Researcher: The site on this YlxR domain-containing protein from Corynebacterium mixes acidic, basic and nonpolar side chains across helices and loops. How can a nanobody cover the nonpolar parts without burying charges that lack a partner?

The target is: MGRAEPMRTCIATRRTRPAGELMRVALDPKDPGRVLADPNRALPGRGAWLTPSLEALRQAEKRRAFPRALRVSGPLDTSHVESAIAARDREHAPERRIRTTED

The starting nanobody is: QVQLVESGGGMVQPGGSLRLSCAASGFTFGSSGMSWVRRAPGKGPEWVSTITGITGVKSYADSVKGRFTISRDNAKNTLYLQMNSLKPEDTALYYCATGAGGSVESLKHWGQGTQVTVSS

In silico complex, binder last:
Amino acid sequence: MGRAEPMRTCIATRRTRPAGELMRVALDPKDPGRVLADPNRALPGRGAWLTPSLEALRQAEKRRAFPRALRVSGPLDTSHVESAIAARDREHAPERRIRTTED
Amino acid sequence: QVQLVESGGGMVQPGGSLRLSCAASGFTFGSSGMSWVRRAPGKGPEWVSTITGITGVKSYADSVKGRFTISRDNAKNTLYLQMNSLKPEDTALYYCATGAGGSVESLKHWGQGTQVTVSS
């Protein structure tokens, strides 16, 4: 008898995956204009789920997926999520990445 | 310590263009989100545009969308705002600021500002 992990849909890719493959994000309780990475699933309130990659983050930012998923009417500061993903990537083996170096 | 110095402001007729620059120092520019904010006479600050640090995603206030373009040159530690089709309502003191949020309250370090005046 195995333990079923809840399935969640990534706001960037729209793919449904086990929650352990995604990163929960939620509004900062102290700054509702900001999104926090919530890897321990400890933050209160509405959450959203994101593939923990810079490409998925970029897609979510371009599509304005965070405000839509978190049910707020303004743009959100995603820098905490960006930093959490970047730090995660640095802890793994370096890989060549496609970078946006222009406007 | 963070330093941000804006330049490129001036007087221009409606329909004209200006390019603002923001020279940055004292922090890791290429991984920092950056924003432009403006303060029109008699009004509070208004967020204008943001570019994220690592992902490089650009966003704009509805009032400037399609007319303004934010960009950055990480080799020169410089943030830019290209402003086209300028209107009198764009008259303001323009600041660059650190932070990737689309709200003024989320921005941390601010420059001194550069004045843009659009007048016939």

Modeller: All structures and outcomes here are computed rather than measured, with effects on binding judged by how a model scores the interface. Initially, the binder's CDR2 loop lays Ile54, Thr55 and Val57 against the target's helices. Each round makes substitutions in the baseline, the best binder so far.

Researcher: Round one combines V57S and G101Y. Val57 rests against target Arg58, Glu61 and Lys62, while Gly101 in CDR3 grazes target Asp77. What happens?

Modeller: The variant is inferior by the score, with no reliable pose. Serine may sacrifice valine's packing, or tyrosine may crowd the target's loop.

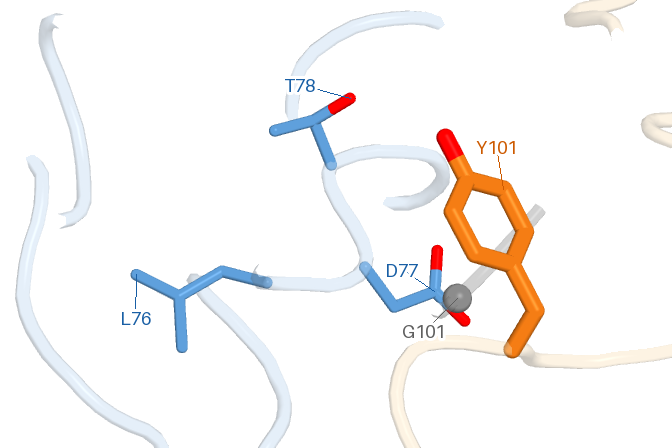
G101Y is overlaid on the earlier pose near target Leu76, Asp77 and Thr78, with the old residue gray, the new orange and the target blue. Each close-up shows one of several predicted models, with close polar atoms joined by dashes; some don't hold up in repeat predictions, and the text doesn't count them.

Researcher: What about I54L with G102S? Ile54 touches the target's Leu54 and Glu82, its backbone hydrogen-bonding to the latter. Gly102 brushes target Pro75.

Modeller: This pair is superior by the score and becomes the baseline. Binder Leu54 keeps only the Glu82 contacts. Ser102 lies against Pro75 and hydrogen-bonds to its backbone through both backbone and hydroxyl. Binder Ser106 gains a hydrogen bond to target Asp31, while Thr55 loses its backbone bond to Glu82. Anchoring CDR3 plausibly helps, though neither substitution is isolated.

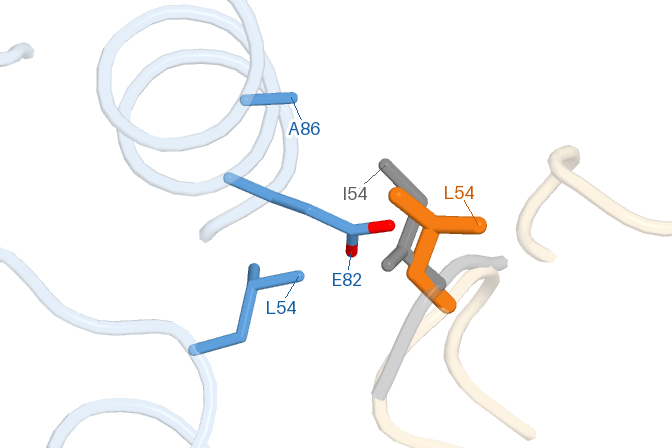
I54L is shown beside target Leu54, Glu82 and Ala86.

Researcher: Round three makes G101M and S102Y. Gly101 skims target Pro75, Leu76 and Asp77, and Ser102 holds Pro75.

Modeller: By the score it is far inferior, and its placement is uncertain. Tyrosine probably cannot reproduce serine's short hydrogen bond, and methionine may lack room.

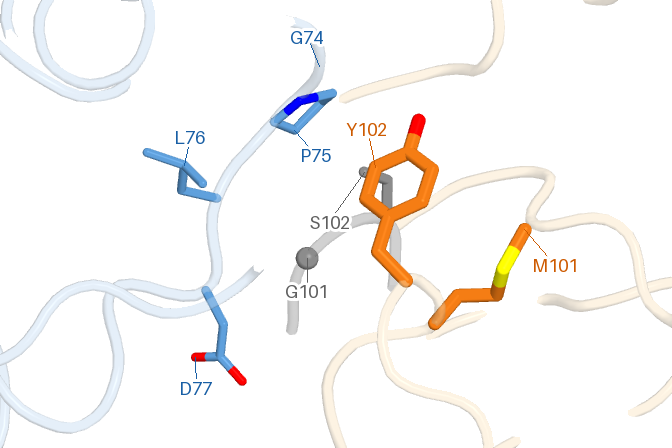
S102Y and G101M are overlaid on the earlier pose near target Gly74 through Asp77.

Researcher: And T52H with S106H? Thr52 lightly touches target Glu61, and Ser106 bonds to target Asp31.

Modeller: That is far inferior, with no dependable pose. Either ring could be too bulky to replace a small hydroxyl side chain.

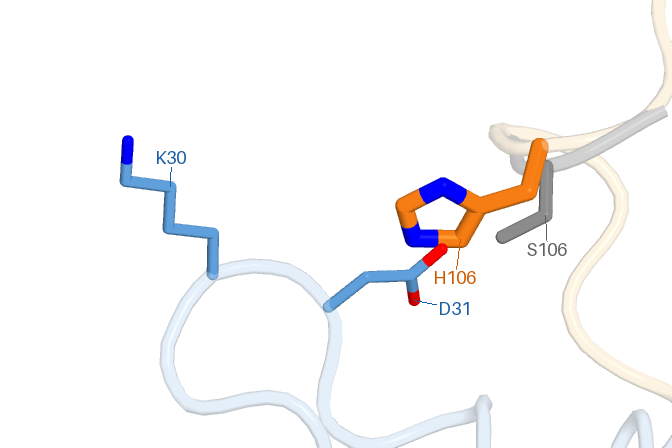
S106H is overlaid on the earlier pose near target Lys30 and Asp31.

Researcher: Round five pairs L54H with A100Y. Binder Leu54 contacts target Glu82, and Ala100 just reaches target Asp77.

Modeller: It scores as far inferior and cannot be placed confidently. Rigid aromatic rings may fit poorly at one or both spots.

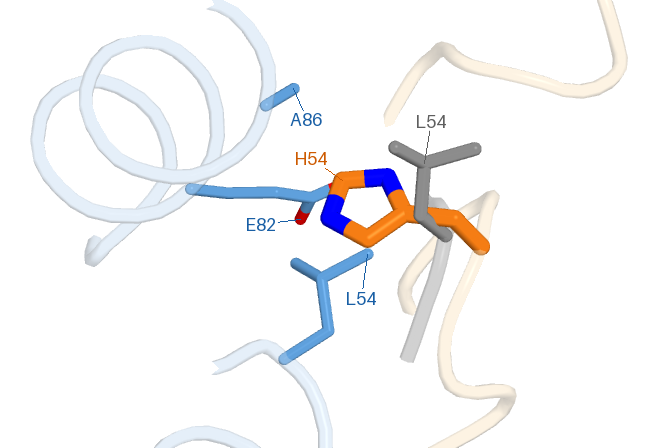
L54H is overlaid on the earlier pose near target Leu54, Glu82 and Ala86.

Researcher: How do G53K and T55D fare? Gly53 grazes target Glu82. Thr55 nestles against target Leu57, Arg58 and Glu61, hydrogen-bonding to that glutamate.

Modeller: They are far inferior by the score, leaving the contacts uncertain. Aspartate may repel Glu61, and lysine may strain a loop shaped around glycine.

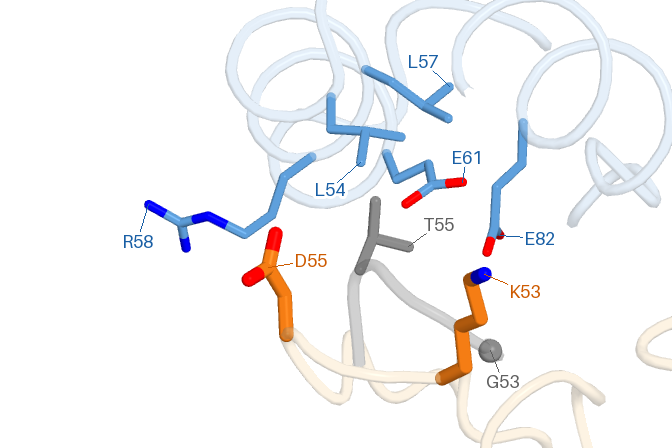
T55D and G53K are overlaid on the earlier pose near target Leu57, Arg58, Glu61 and Glu82.

Researcher: Round seven tries L54N and A100R, again opposite target Glu82 and Asp77.

Modeller: The result is far inferior, without a trustworthy pose. Arginine could in principle pair with aspartate, but its bulk, or the loss of leucine's nonpolar surface, may outweigh that.

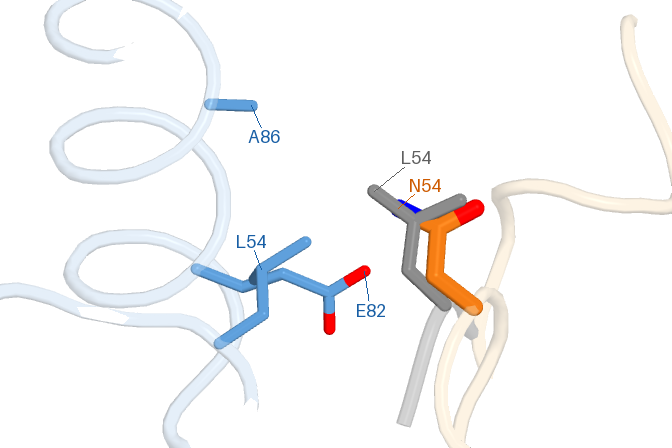
L54N is overlaid on the earlier pose near target Leu54, Glu82 and Ala86.

Researcher: What of A100L with G101V? Both original residues lightly touch the target's loop around Asp77.

Modeller: This is also far inferior by the score, and no clear pose emerges. Branched side chains might stop CDR3 from approaching closely.

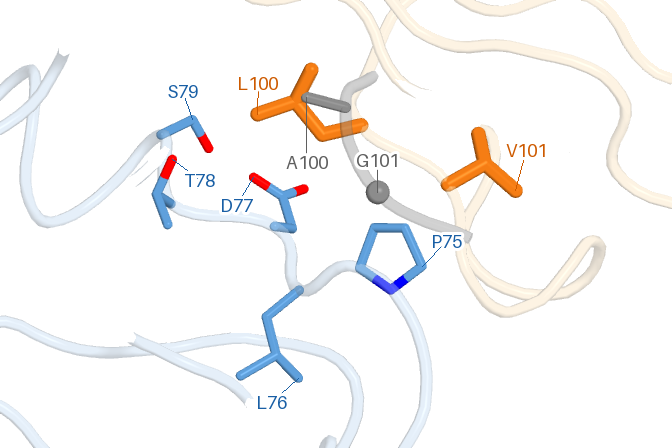
A100L and G101V are overlaid on the earlier pose near target Pro75 through Ser79.

Researcher: Round nine is A100G alone, trimming the residue that brushes target Asp77.

Modeller: It proves far inferior, with no reliable placement. So faint a contact does not explain the drop, though glycine might loosen the loop.

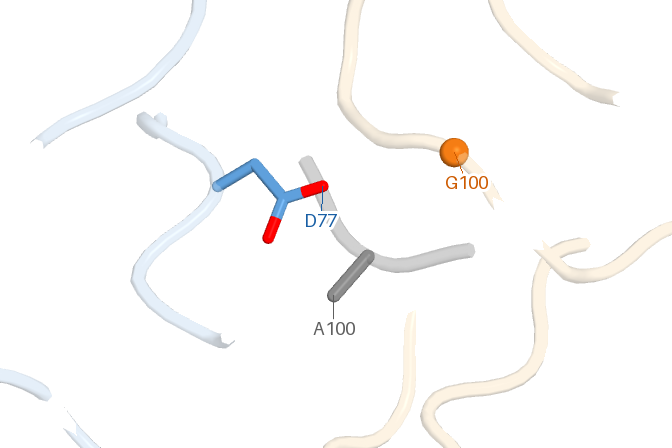
A100G is overlaid on the earlier pose near target Asp77.

Researcher: And S103R? Ser103 has only glancing contact with target Asp31 and Gly33.

Modeller: The score rates it superior, so it joins the baseline. Arg103 forms a salt bridge with Asp31 and lies along target Pro32 and Gly33. Its reach and positive charge probably suit this acidic loop.

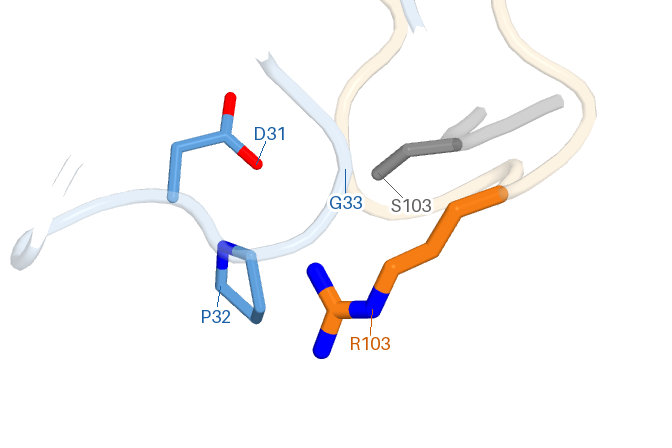
S103R is shown with target Asp31, Pro32 and Gly33.

Researcher: Round eleven combines S32T and A100G. Ser32 in CDR1 has no steady target contact. Ala100 now presses against target Asp77 and bonds to it through its own backbone.

Modeller: The pair is superior by the score, and both carry forward. Gly100 keeps the hydrogen bond without the packing, and Thr32 has no lasting contact. Since A100G was far inferior earlier, its effect may depend on Arg103 or Thr32. The contacts do not explain the gain.

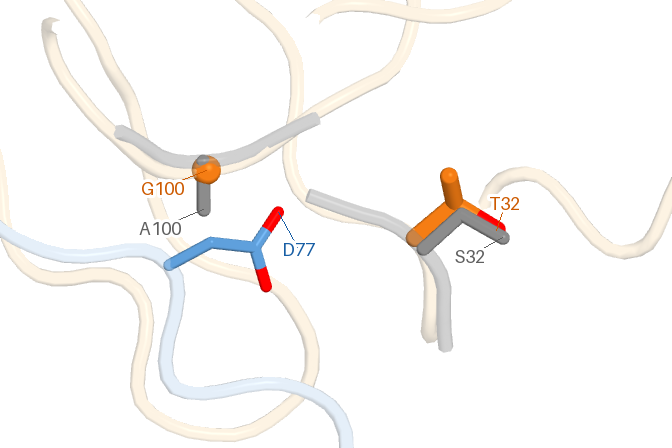
A100G and S32T are shown with target Asp77.

Researcher: What about T52R with L54I? Thr52 now rests on target Glu61, and binder Leu54 still holds target Glu82.

Modeller: They are far inferior by the score, and the pose shifts. Arg52 makes a salt bridge to Glu61, hydrogen-bonds to target Thr78 and touches Glu82. Ile54 retains the Glu82 contacts and adds target Ala86. Accommodating these contacts may disturb the wider fit.

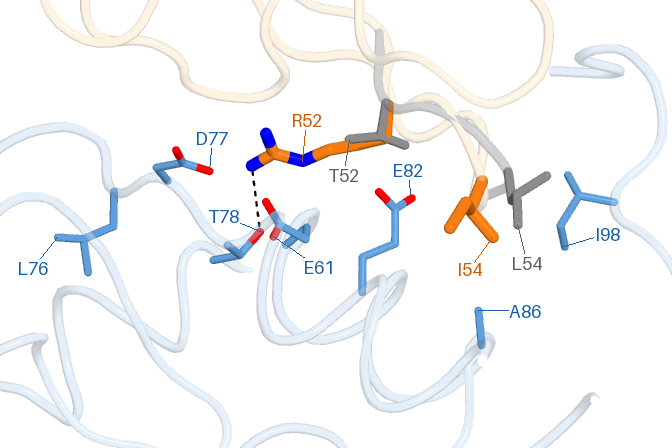
T52R and L54I are shown near target Glu61, Thr78, Glu82 and Ala86, with the old binder overlaid on the new pose.

Researcher: Round thirteen makes G100Y and S102D, replacing residues hydrogen-bonded to target Asp77 and Pro75, respectively.

Modeller: It comes out far inferior, with an uncertain pose. Aspartate lacks serine's hydrogen-bond-donating hydroxyl, and tyrosine may crowd Asp77.

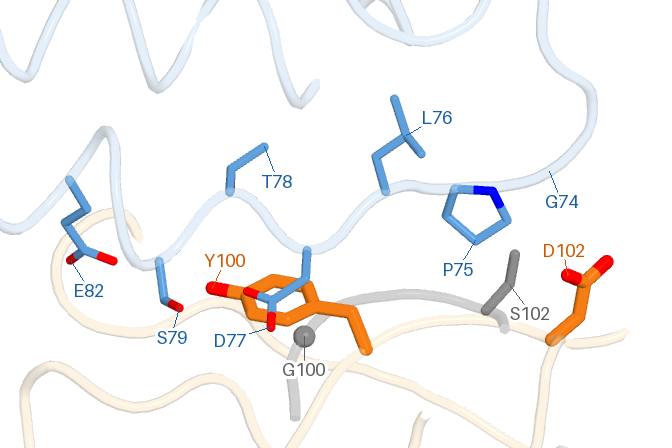
G100Y and S102D are shown near target Pro75, Leu76 and Asp77.

Researcher: And G53S with L54N? Gly53 skims target Glu82, which binder Leu54 touches and bonds to.

Modeller: The score puts them far below the baseline, and no pose is convincing. Both variants carrying Asn54 are far inferior, suggesting a nonpolar preference, but neither isolates it.

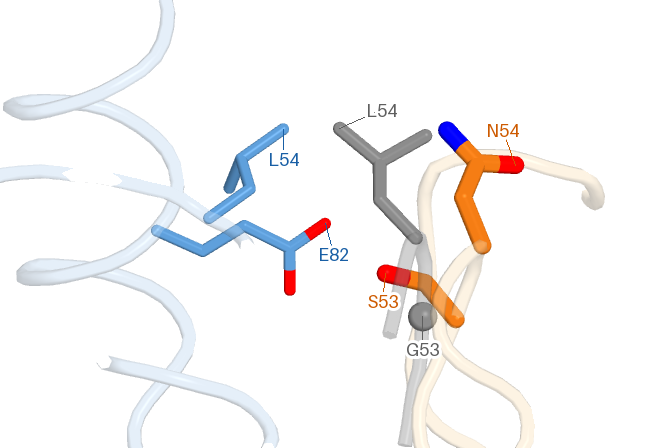
L54N and G53S are overlaid on the earlier pose near target Leu54 and Glu82.

Researcher: Round fifteen pairs S31K with G101Y. Ser31 grazes target Glu82, and Gly101 skims target Pro75 through Asp77.

Modeller: This variant is far inferior and lacks a dependable pose. Every enlargement of Gly101 accompanies a loss, hinting at limited room, though always alongside another substitution.

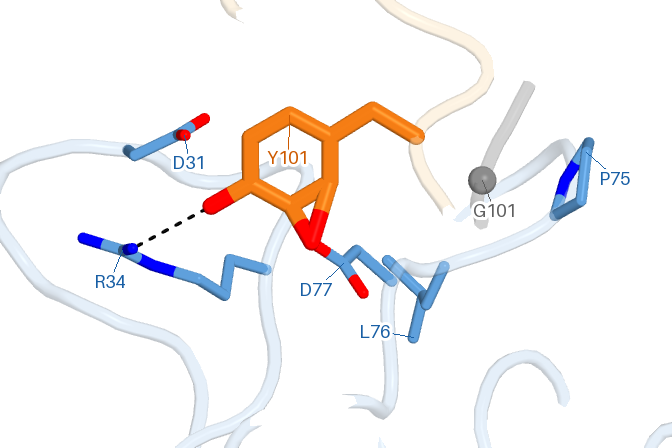
G101Y is shown near target Asp31, Arg34 and Pro75 through Asp77.

Researcher: What does L54V do alone, where leucine meets target Glu82?

Modeller: It is about level by the score, so leucine stays. Valine keeps the backbone bond and packing, suggesting that a smaller aliphatic side chain suffices.

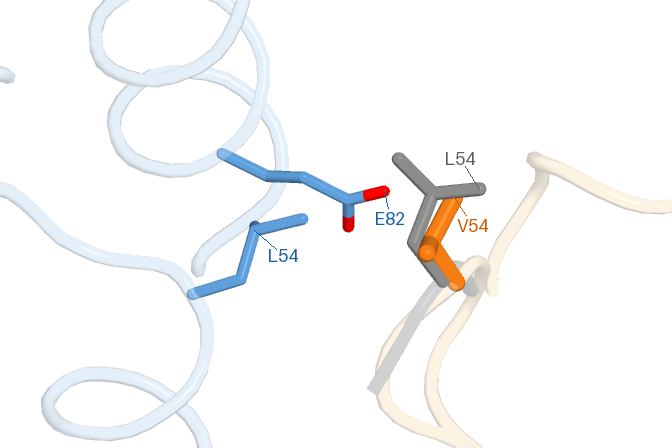
L54V is shown beside target Leu54 and Glu82.

Researcher: And S59A? Ser59 only brushes target Arg64 and Pro75.

Modeller: The score is essentially unchanged, and the baseline stands. Alanine makes the same faint contacts, so the hydroxyl seems dispensable.

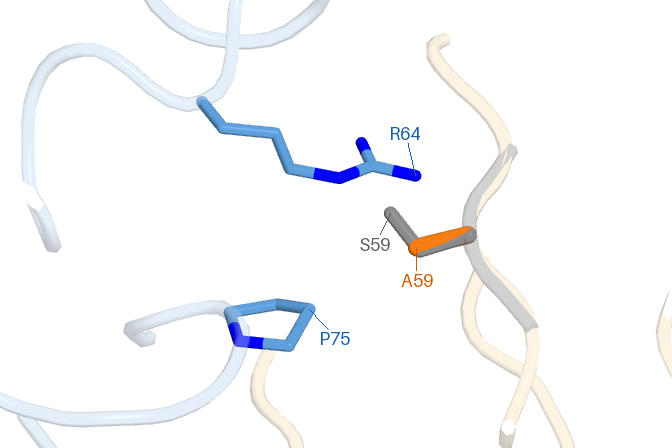
S59A is shown with target Arg64 and Pro75.

Researcher: Which design is best overall?

Modeller: The one carrying S32T, I54L, A100G, G102S and S103R. It is far superior to the start by the score, with a confidently predicted interface.

Its sequence is: QVQLVESGGGMVQPGGSLRLSCAASGFTFGSTGMSWVRRAPGKGPEWVSTITGLTGVKSYADSVKGRFTISRDNAKNTLYLQMNSLKPEDTALYYCATGGGSRVESLKHWGQGTQVTVSS

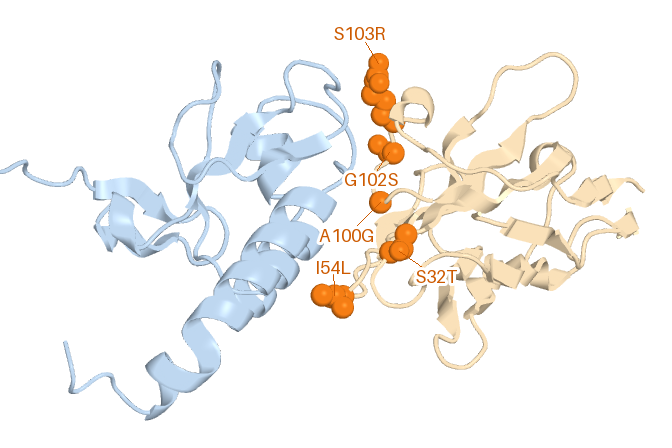
The final complex shows the target in pale blue and the binder in pale orange, with side chains that differ from the start as orange spheres.

Researcher: So what does this target want from a binder?

Modeller: The predictions favor two anchors. On the target's helices, CDR2 supplies an aliphatic residue at 54, leucine or valine, whose backbone bonds to Glu82, while compact Thr52, Thr55 and Val57 surround Glu61.

On the target's loops, CDR3 supplies Gly100's backbone to Asp77, a small hydroxyl at 102 to Pro75's backbone, and positive Arg103 with Ser106 to Asp31. Framework Trp47 also rests on Pro75.

The predictions disfavor bulk at binder positions 52 and 100 through 102, replacing Gly53, polar residues at 54, and acids at 55 or 102, although these warnings come from paired substitutions. Glycine at 100 is favored only in the company of Thr32 and Arg103.